The starting design is a nanobody modelled against a DUF1918 domain-containing protein from Micrococcaceae, which it meets with CDR3, CDR2 and part of its framework.

Target: MPVDKNTVVHSCHELTAGDEIVARSMGSLVHRGRVAERVPDHGLFWIMDELSGGRRLLDMSDLEIVRVPSAAIPANTNTEQTAD

Starting nanobody: QVQLVESGGGLVQAGGSLRLSCAASGYISSDYIMGWFRQAPGKEREGVAAMRLRSGSTLYADSVKGRFTISRDKGKNTVYLQMDSLKPEDTATYYCAAFRRTPGGYLEEHWGQGTQVTVSS

In silico complex, binder last:
């Protein structure tokens, strides 16, 4: 059985609360977290940001959103860029 | 330091109309998105209507399309929500929001306190 891979998300309707995502802007990772609240018709959603521990509002029109498998949660990641 | 003040909520019979206003104090640049959200007890908050201020482009929830219209006052930092053909399921607290893109790749949020809209059958 194939292992689930990272999946580019093109619509908020593809997201479910609890999904783990990474967000990139112009190729650079800018956010990582679990999806909390969504506003699918506006392309907006909140995450619980793993680095800040806080809630962040993201606009899908500004970012590449990638859903990552929950079993692939990295340990001790060195993130070069953190939002906030 | 944007502050948002909503007005225009109230009690109205089904089929009626209301117009909500959202006045922003402080500077609002064209990089903002301004809009309306609503939340009924026990339900998720949902987006109702939004406007990207630079382009003037608008977005609506499917449930309100054709009945609600978002607009802005050209001379002031005020947006409006004209709500026509109101239904009992439109009953909710309506919130004005203003969102500014940040260098960190997220939106800075400014929210009003909310105004109650109650539509009786």
């Amino acid at each position: 059985m194939p292992v689930d891979k990272n999946t580019v998300v093109h619509s908020c309707h593809e997201l479910t609360a609890g999904d783990e995502i990474v967000a990139r802007s112009m190729g650079s990772l800018v956010h990582r977290g679990r999806v909390a609240e969504r506003v699918p018709d506006h392309g907006l959603f909140w995450i619980m940001d793993e680095l800040s521990g806080g809630r962040r509002l993201l606009d899908m029109s500004d970012l590449e959103i990638v859903r990552v498998p929950s079993a692939a949660i990295p340990a001790n990641t060195n993130t070069e860029q953190t939002a906030d | 330091q944007v502050q948002l003040v909503e007005s225009g909520g109230g009690l109205v019979q089904a089929g009626g109309s209301l117009r909500l206003s959202c006045a922003a104090s402080g500077y609002i640049s064209s990089d903002y998105i301004m809009g309306w959200f609503r939340q009924a007890p026990g339900k998720e908050r949902e987006g109702v209507a939004a406007m990207r201020l630079r382009s003037g482009s608008t977005l609506y929830a499917d449930s309100v399309k054709g009945r609600f219209t978002i607009s802005r006052d050209k001379g002031k930092n005020t947006v409006y929500l004209q709500m026509d053909s109101l239904k009992p399921e439109d009953t909710a607290t309506y919130y004005c929001a203003a969102f500014r893109r940040t260098p960190g790749g997220y939106l800075e949020e400014h929210w009003g306190q909310g105004t109650q809209v109650t539509v009786s059958s």

Residues are numbered sequentially along each chain, not by an antibody scheme. CDR3 lies along the target strand that carries L57 and reaches the target's H31, W46 and D62. CDR2 meets the target's H42 loop, D59 and S61, while the framework touches its E37, V39 and W46.

All structures and binding effects here are computed, and none of these nanobodies has been made or tested. Each mutant is compared with the reference, the best design up to that point.

## Mutant 1: F99L, G104A, Y106N

With F99L, G104A and Y106N in CDR3, the nanobody is expected to be a far weaker binder. In the reference, F99 rests on target L44 and L57, G104 makes a backbone hydrogen bond to target H31, and Y106 lies against target H31 and R56. The mutant has no reliable pose. Losing two aromatic rings may be the cause, but the three effects cannot be separated.

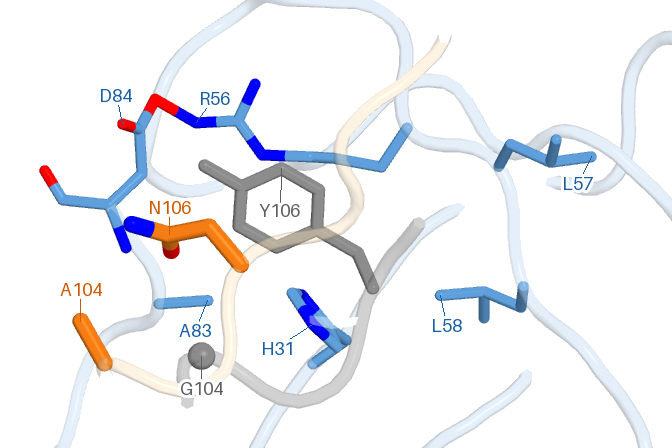
Y106N and G104A laid onto the reference pose near target H31, R56 and L57, with old side chains gray, new ones orange and target residues blue. Only one of the repeated predictions is pictured each time, with dashes for its possible hydrogen bonds; the text follows the consensus of the predictions, so the two can differ.

## Mutant 2: R101K, L107N

Pairing R101K with L107N in CDR3 makes predicted affinity fall steeply. R101 forms a salt bridge with target D62, while L107 pairs backbones with target L57 and presses against L57 and D59. The model cannot place the mutant confidently. Lysine keeps the charge with less reach, and polar asparagine probably suits a leucine neighbor poorly.

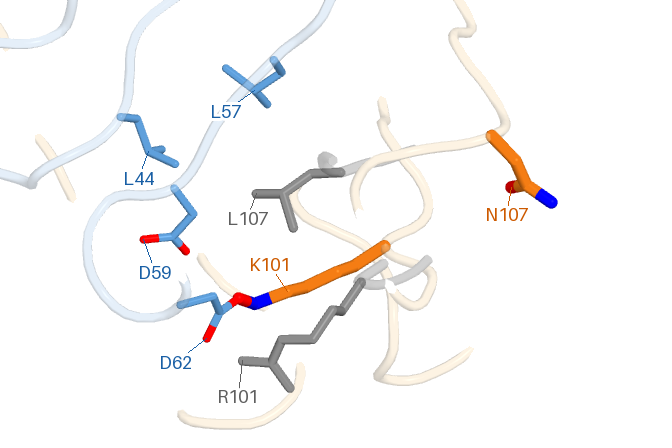
R101K and L107N with target L44, L57, D59 and D62.

## Mutant 3: L59Y, Y106R, L107V

L59Y in CDR2, with Y106R and L107V in CDR3, is expected to reduce affinity greatly. The original side chains lean on target H42, H31 and L57 respectively, and no dependable pose emerges for their replacements. Arginine at 106 might repel target R56, though any of the three could be responsible.

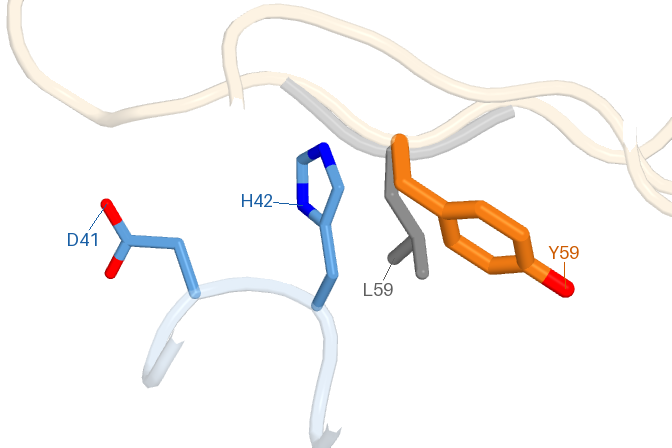
L59Y laid onto the reference pose beside target D41 and H42.

## Mutant 4: E109S

The CDR3 substitution E109S leaves the nanobody much less likely to bind, by the model. E109 hydrogen-bonds to target W46 and lies against both W46 and L57. The mutant's placement is uncertain, but serine is plausibly too short to do either job.

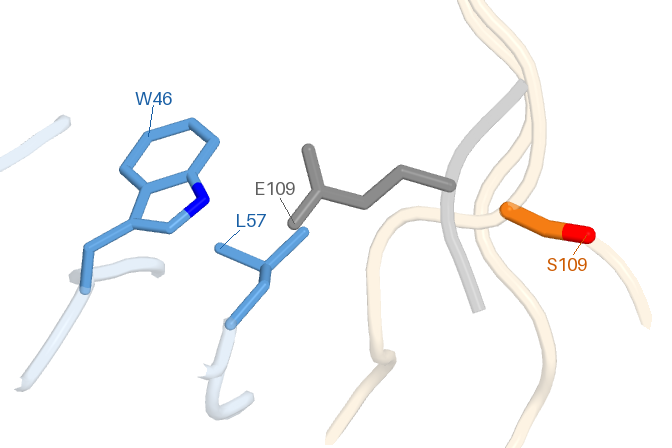
E109S laid onto the reference pose beside target W46 and L57.

## Mutant 5: L107I

L107I alone is expected to give a far weaker binder, with no settled pose. Isoleucine is as hydrophobic as leucine but branches closer to the backbone, which may disturb the fit against target L57 or the backbone pairing with it. Shape appears to matter here even when size is unchanged.

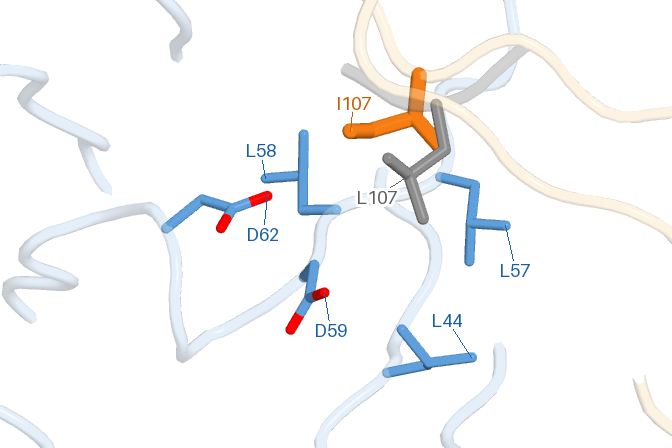
L107I laid onto the reference pose among target L44, L57 and D59.

## Mutant 6: S29D, L59S

With S29D in CDR1 and L59S in CDR2, predicted affinity rises. Position 29 has no lasting contact with the target before or after. Serine at 59 keeps leucine's contact with target H42 and adds a hydrogen bond to it, making this the likelier contributor, although the two changes come together. This mutant becomes the reference.

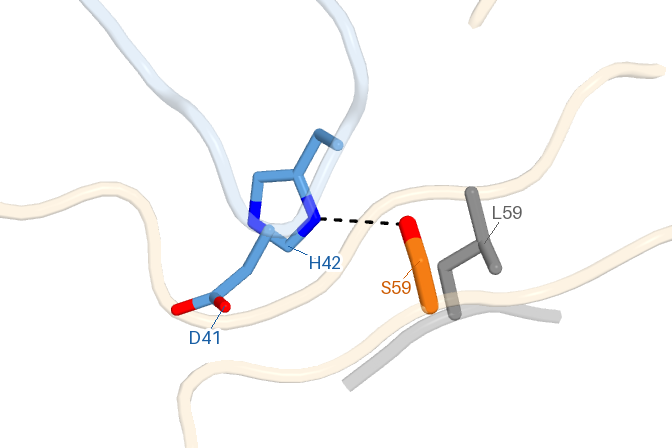
L59S beside target D41 and H42.

## Mutant 7: R52Y, S59L

In CDR2, R52Y and the reversion S59L are expected to reduce affinity sharply. R52 forms a salt bridge with target D59 and a hydrogen bond to the backbone of target H42, whereas tyrosine only grazes them. Leucine at 59 still touches H42 but gives up its hydrogen bond. Removing a positive charge from this acidic patch probably contributes to the loss.

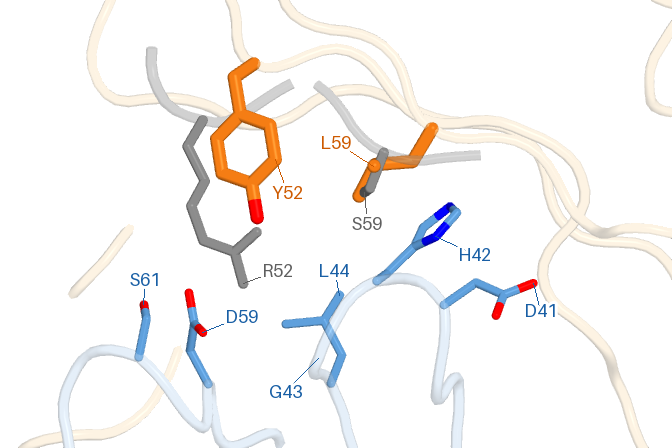
R52Y and S59L with target H42, D59 and S61.

## Mutant 8: S55E

S55E in CDR2 is expected to enhance affinity. Serine makes no persistent target contact, and glutamate sits near target D62, a like charge that would ordinarily repel it. The contacts do not explain the gain. S55E joins S29D and L59S in the reference.

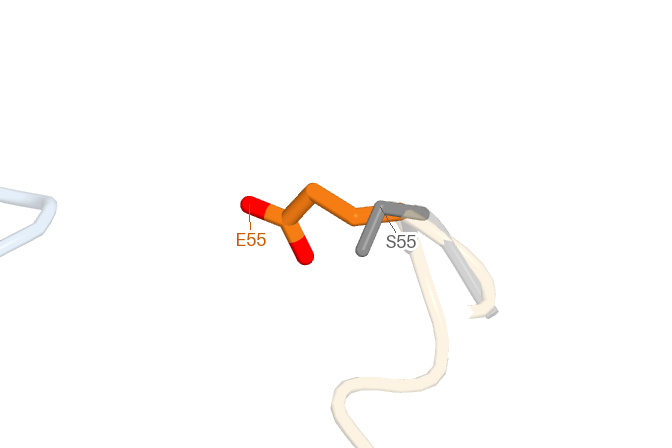
S55E, with no target residue close enough to be drawn.

## Mutant 9: R52Y, L107I

A nanobody carrying R52Y and L107I is far less likely to bind, by the model, and lacks a trustworthy pose. It replaces the arginine that engages target H42, D59 and S61, along with the leucine on target L57. Since L107I is already damaging alone, this says little about R52Y.

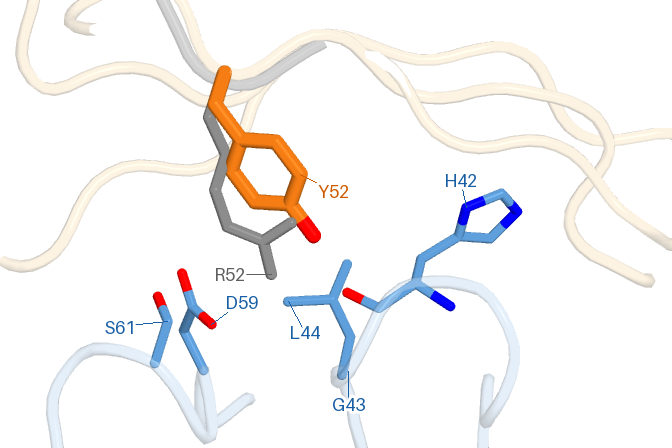
R52Y laid onto the reference pose near target H42, D59 and S61.

## Mutant 10: R101N

With R101N in CDR3, predicted affinity falls a long way. In the current reference, R101 forms salt bridges with target D59 and D62, while the short, neutral asparagine merely brushes D62. Binder I33 also loses contact with target D59, and binder G47 its backbone hydrogen bond to target H42. The arginine's charge and reach seem to steady the wider interface.

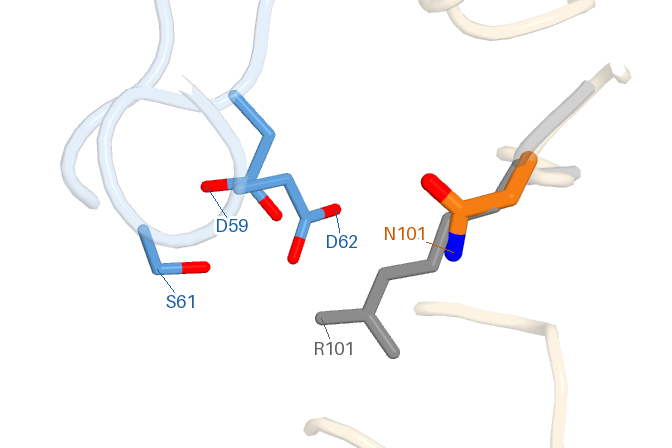
R101N with target D59, S61 and D62.

## Mutant 11: E109M

E109M is expected to make a much weaker binder, and the model finds no convincing pose. Methionine has the length to reach target W46 and L57, but it is uncharged and a poor hydrogen-bond acceptor. Together with E109S, this suggests that the carboxylate matters.

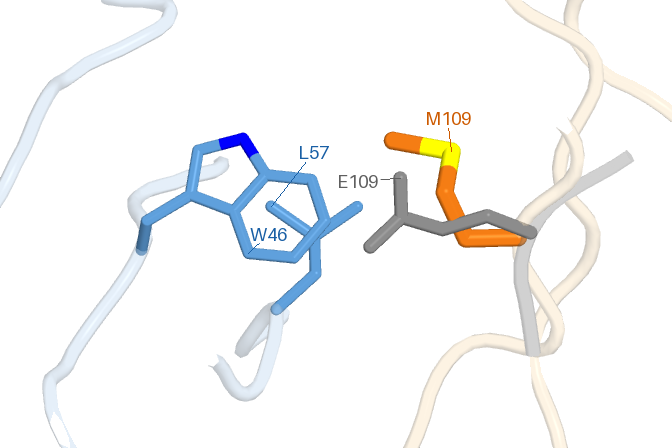
E109M beside target W46 and L57.

## Mutant 12: S59D

S59D leaves predicted affinity about the same. Aspartate touches target H42 without serine's hydrogen bond. A backbone hydrogen bond to H42 shifts from binder G47 to A49, and binder Y106 loses its hydrogen bond to target R56. A small polar residue at 59 may therefore matter more than one particular bond. The reference keeps serine.

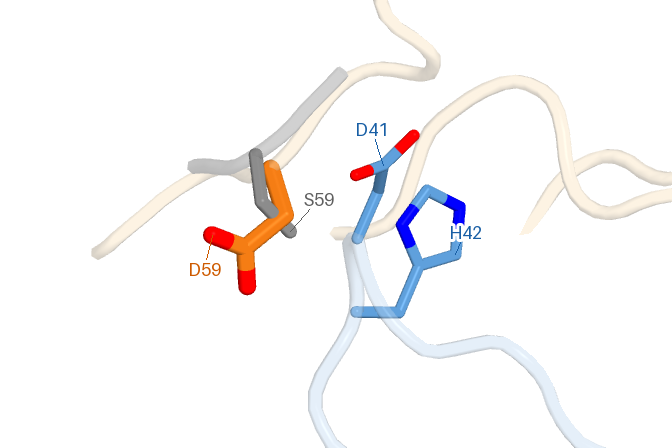
S59D beside target D41 and H42.

## Mutant 13: L107H, E109D

Together, L107H and E109D are expected to reduce affinity severely, and the bound arrangement becomes uncertain. Histidine brings a polar ring to the position facing target L57, while aspartate keeps the charge but may fall short of target W46. Either could account for the loss.

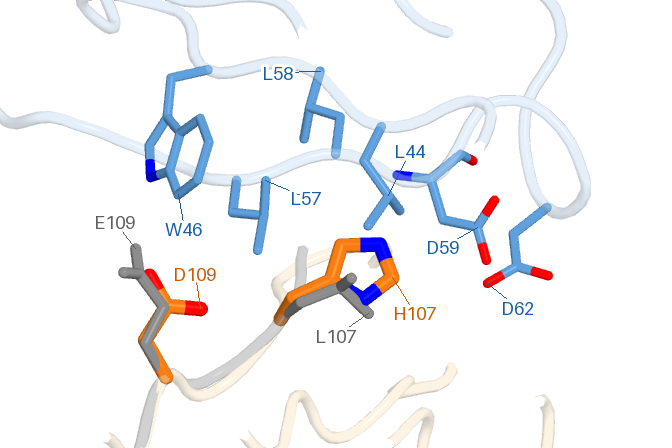
L107H and E109D laid onto the reference pose near target W46, L57 and D59.

## Mutant 14: A50T, F99V, G105M

A50T in CDR2, with F99V and G105M in CDR3, makes the nanobody much less likely to bind, by the model. In the reference, A50 touches target H42, F99 covers target L44 and L57, and G105 makes a backbone hydrogen bond to target H31. With no reliable mutant pose, crowding at 50 or 105 and lost hydrophobic contact at 99 remain conjectures.

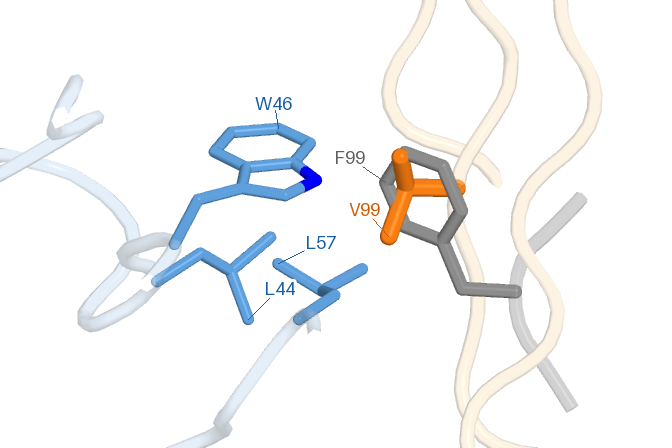
F99V with target L44, W46 and L57.

## Mutant 15: M34L, G105N, Y106F

With M34L in CDR1 and G105N and Y106F in CDR3, the nanobody is expected to be a stronger binder. N105 keeps the backbone hydrogen bond to target H31, adds a hydrogen bond to target S25, and nestles against target V30 and L63. F106 stays on target H31 and R56 but loses tyrosine's hydrogen bond to R56. Neither residue at 34 holds a target contact.

Elsewhere, binder R54 gains a salt bridge with target D62, while binder I33 and S59 lose their close packing with target D59 and H42 respectively. The added contacts at 105 are a plausible source of the gain, though no mutant isolates them. All three substitutions enter the reference.

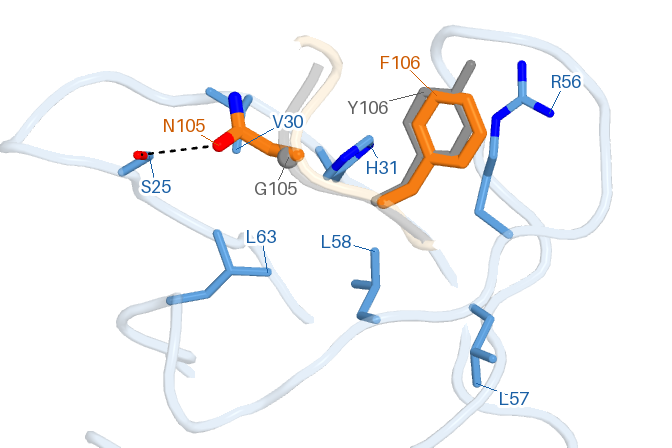
Y106F and G105N with target S25, V30, H31, R56 and L63.

## Mutant 16: A50G, R52K, N105Q

When A50G and R52K in CDR2 are combined with N105Q in CDR3, predicted affinity falls. G50 trades side-chain contact with target H42 for a backbone hydrogen bond. K52 still engages target H42 and D59 but misses S61, and Q105 keeps target V30 and H31 while losing L63 and the hydrogen bond to S25. Binder I33 gains contact with target L44, and binder G47 loses its bond to H42. Several small losses may add up, and the reference stands.

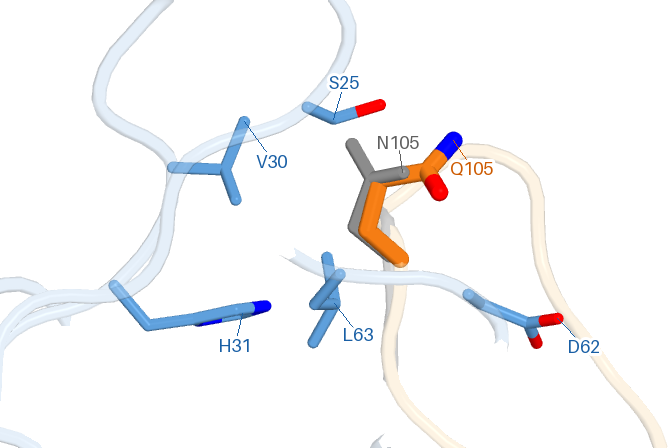
N105Q with target S25, V30, H31 and L63.

## The resulting design

The best design is mutant 15, which carries S29D, M34L, S55E, L59S, G105N and Y106F. It is expected to be a far stronger binder than the starting nanobody, and its interface is modelled with confidence.

Final nanobody: QVQLVESGGGLVQAGGSLRLSCAASGYIDSDYILGWFRQAPGKEREGVAAMRLREGSTSYADSVKGRFTISRDKGKNTVYLQMDSLKPEDTATYYCAAFRRTPGNFLEEHWGQGTQVTVSS

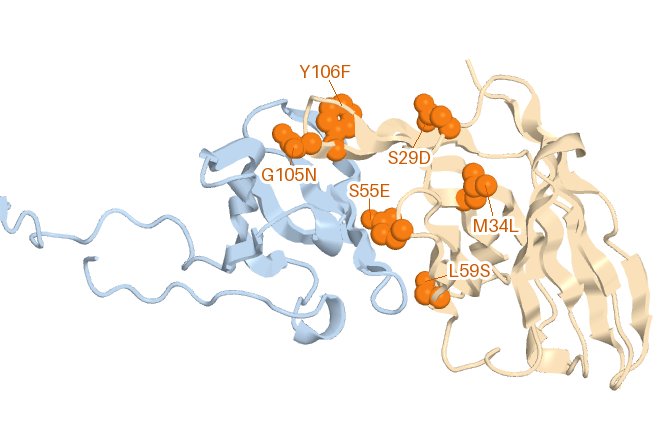
The whole final complex, with the target pale blue, the binder pale orange and side chains that differ from the start as orange spheres.

## What this target wants

The predictions favor a CDR3 closely fitted around target L57 and W46, with leucine at 107 and glutamate at 109. Aromatic rings at 99 and 106 also appear useful, although they are only ever removed alongside other changes. Binder F37, R45 and W111 supply framework contacts whose importance is untested.

The target's acidic D59 and D62 favor long, positive side chains, most clearly arginine at binder position 101 and probably also at 52. Around this core, the predictions favor asparagine at 105 reaching target S25, and serine or aspartate at 59 beside target H42. Glutamate at 55 helps for reasons the contacts do not reveal.

By the model, the changes to avoid are reshaping binder L107, even to isoleucine, replacing E109 with a short or nonpolar residue, and removing the positive charges that face the target's acidic patch.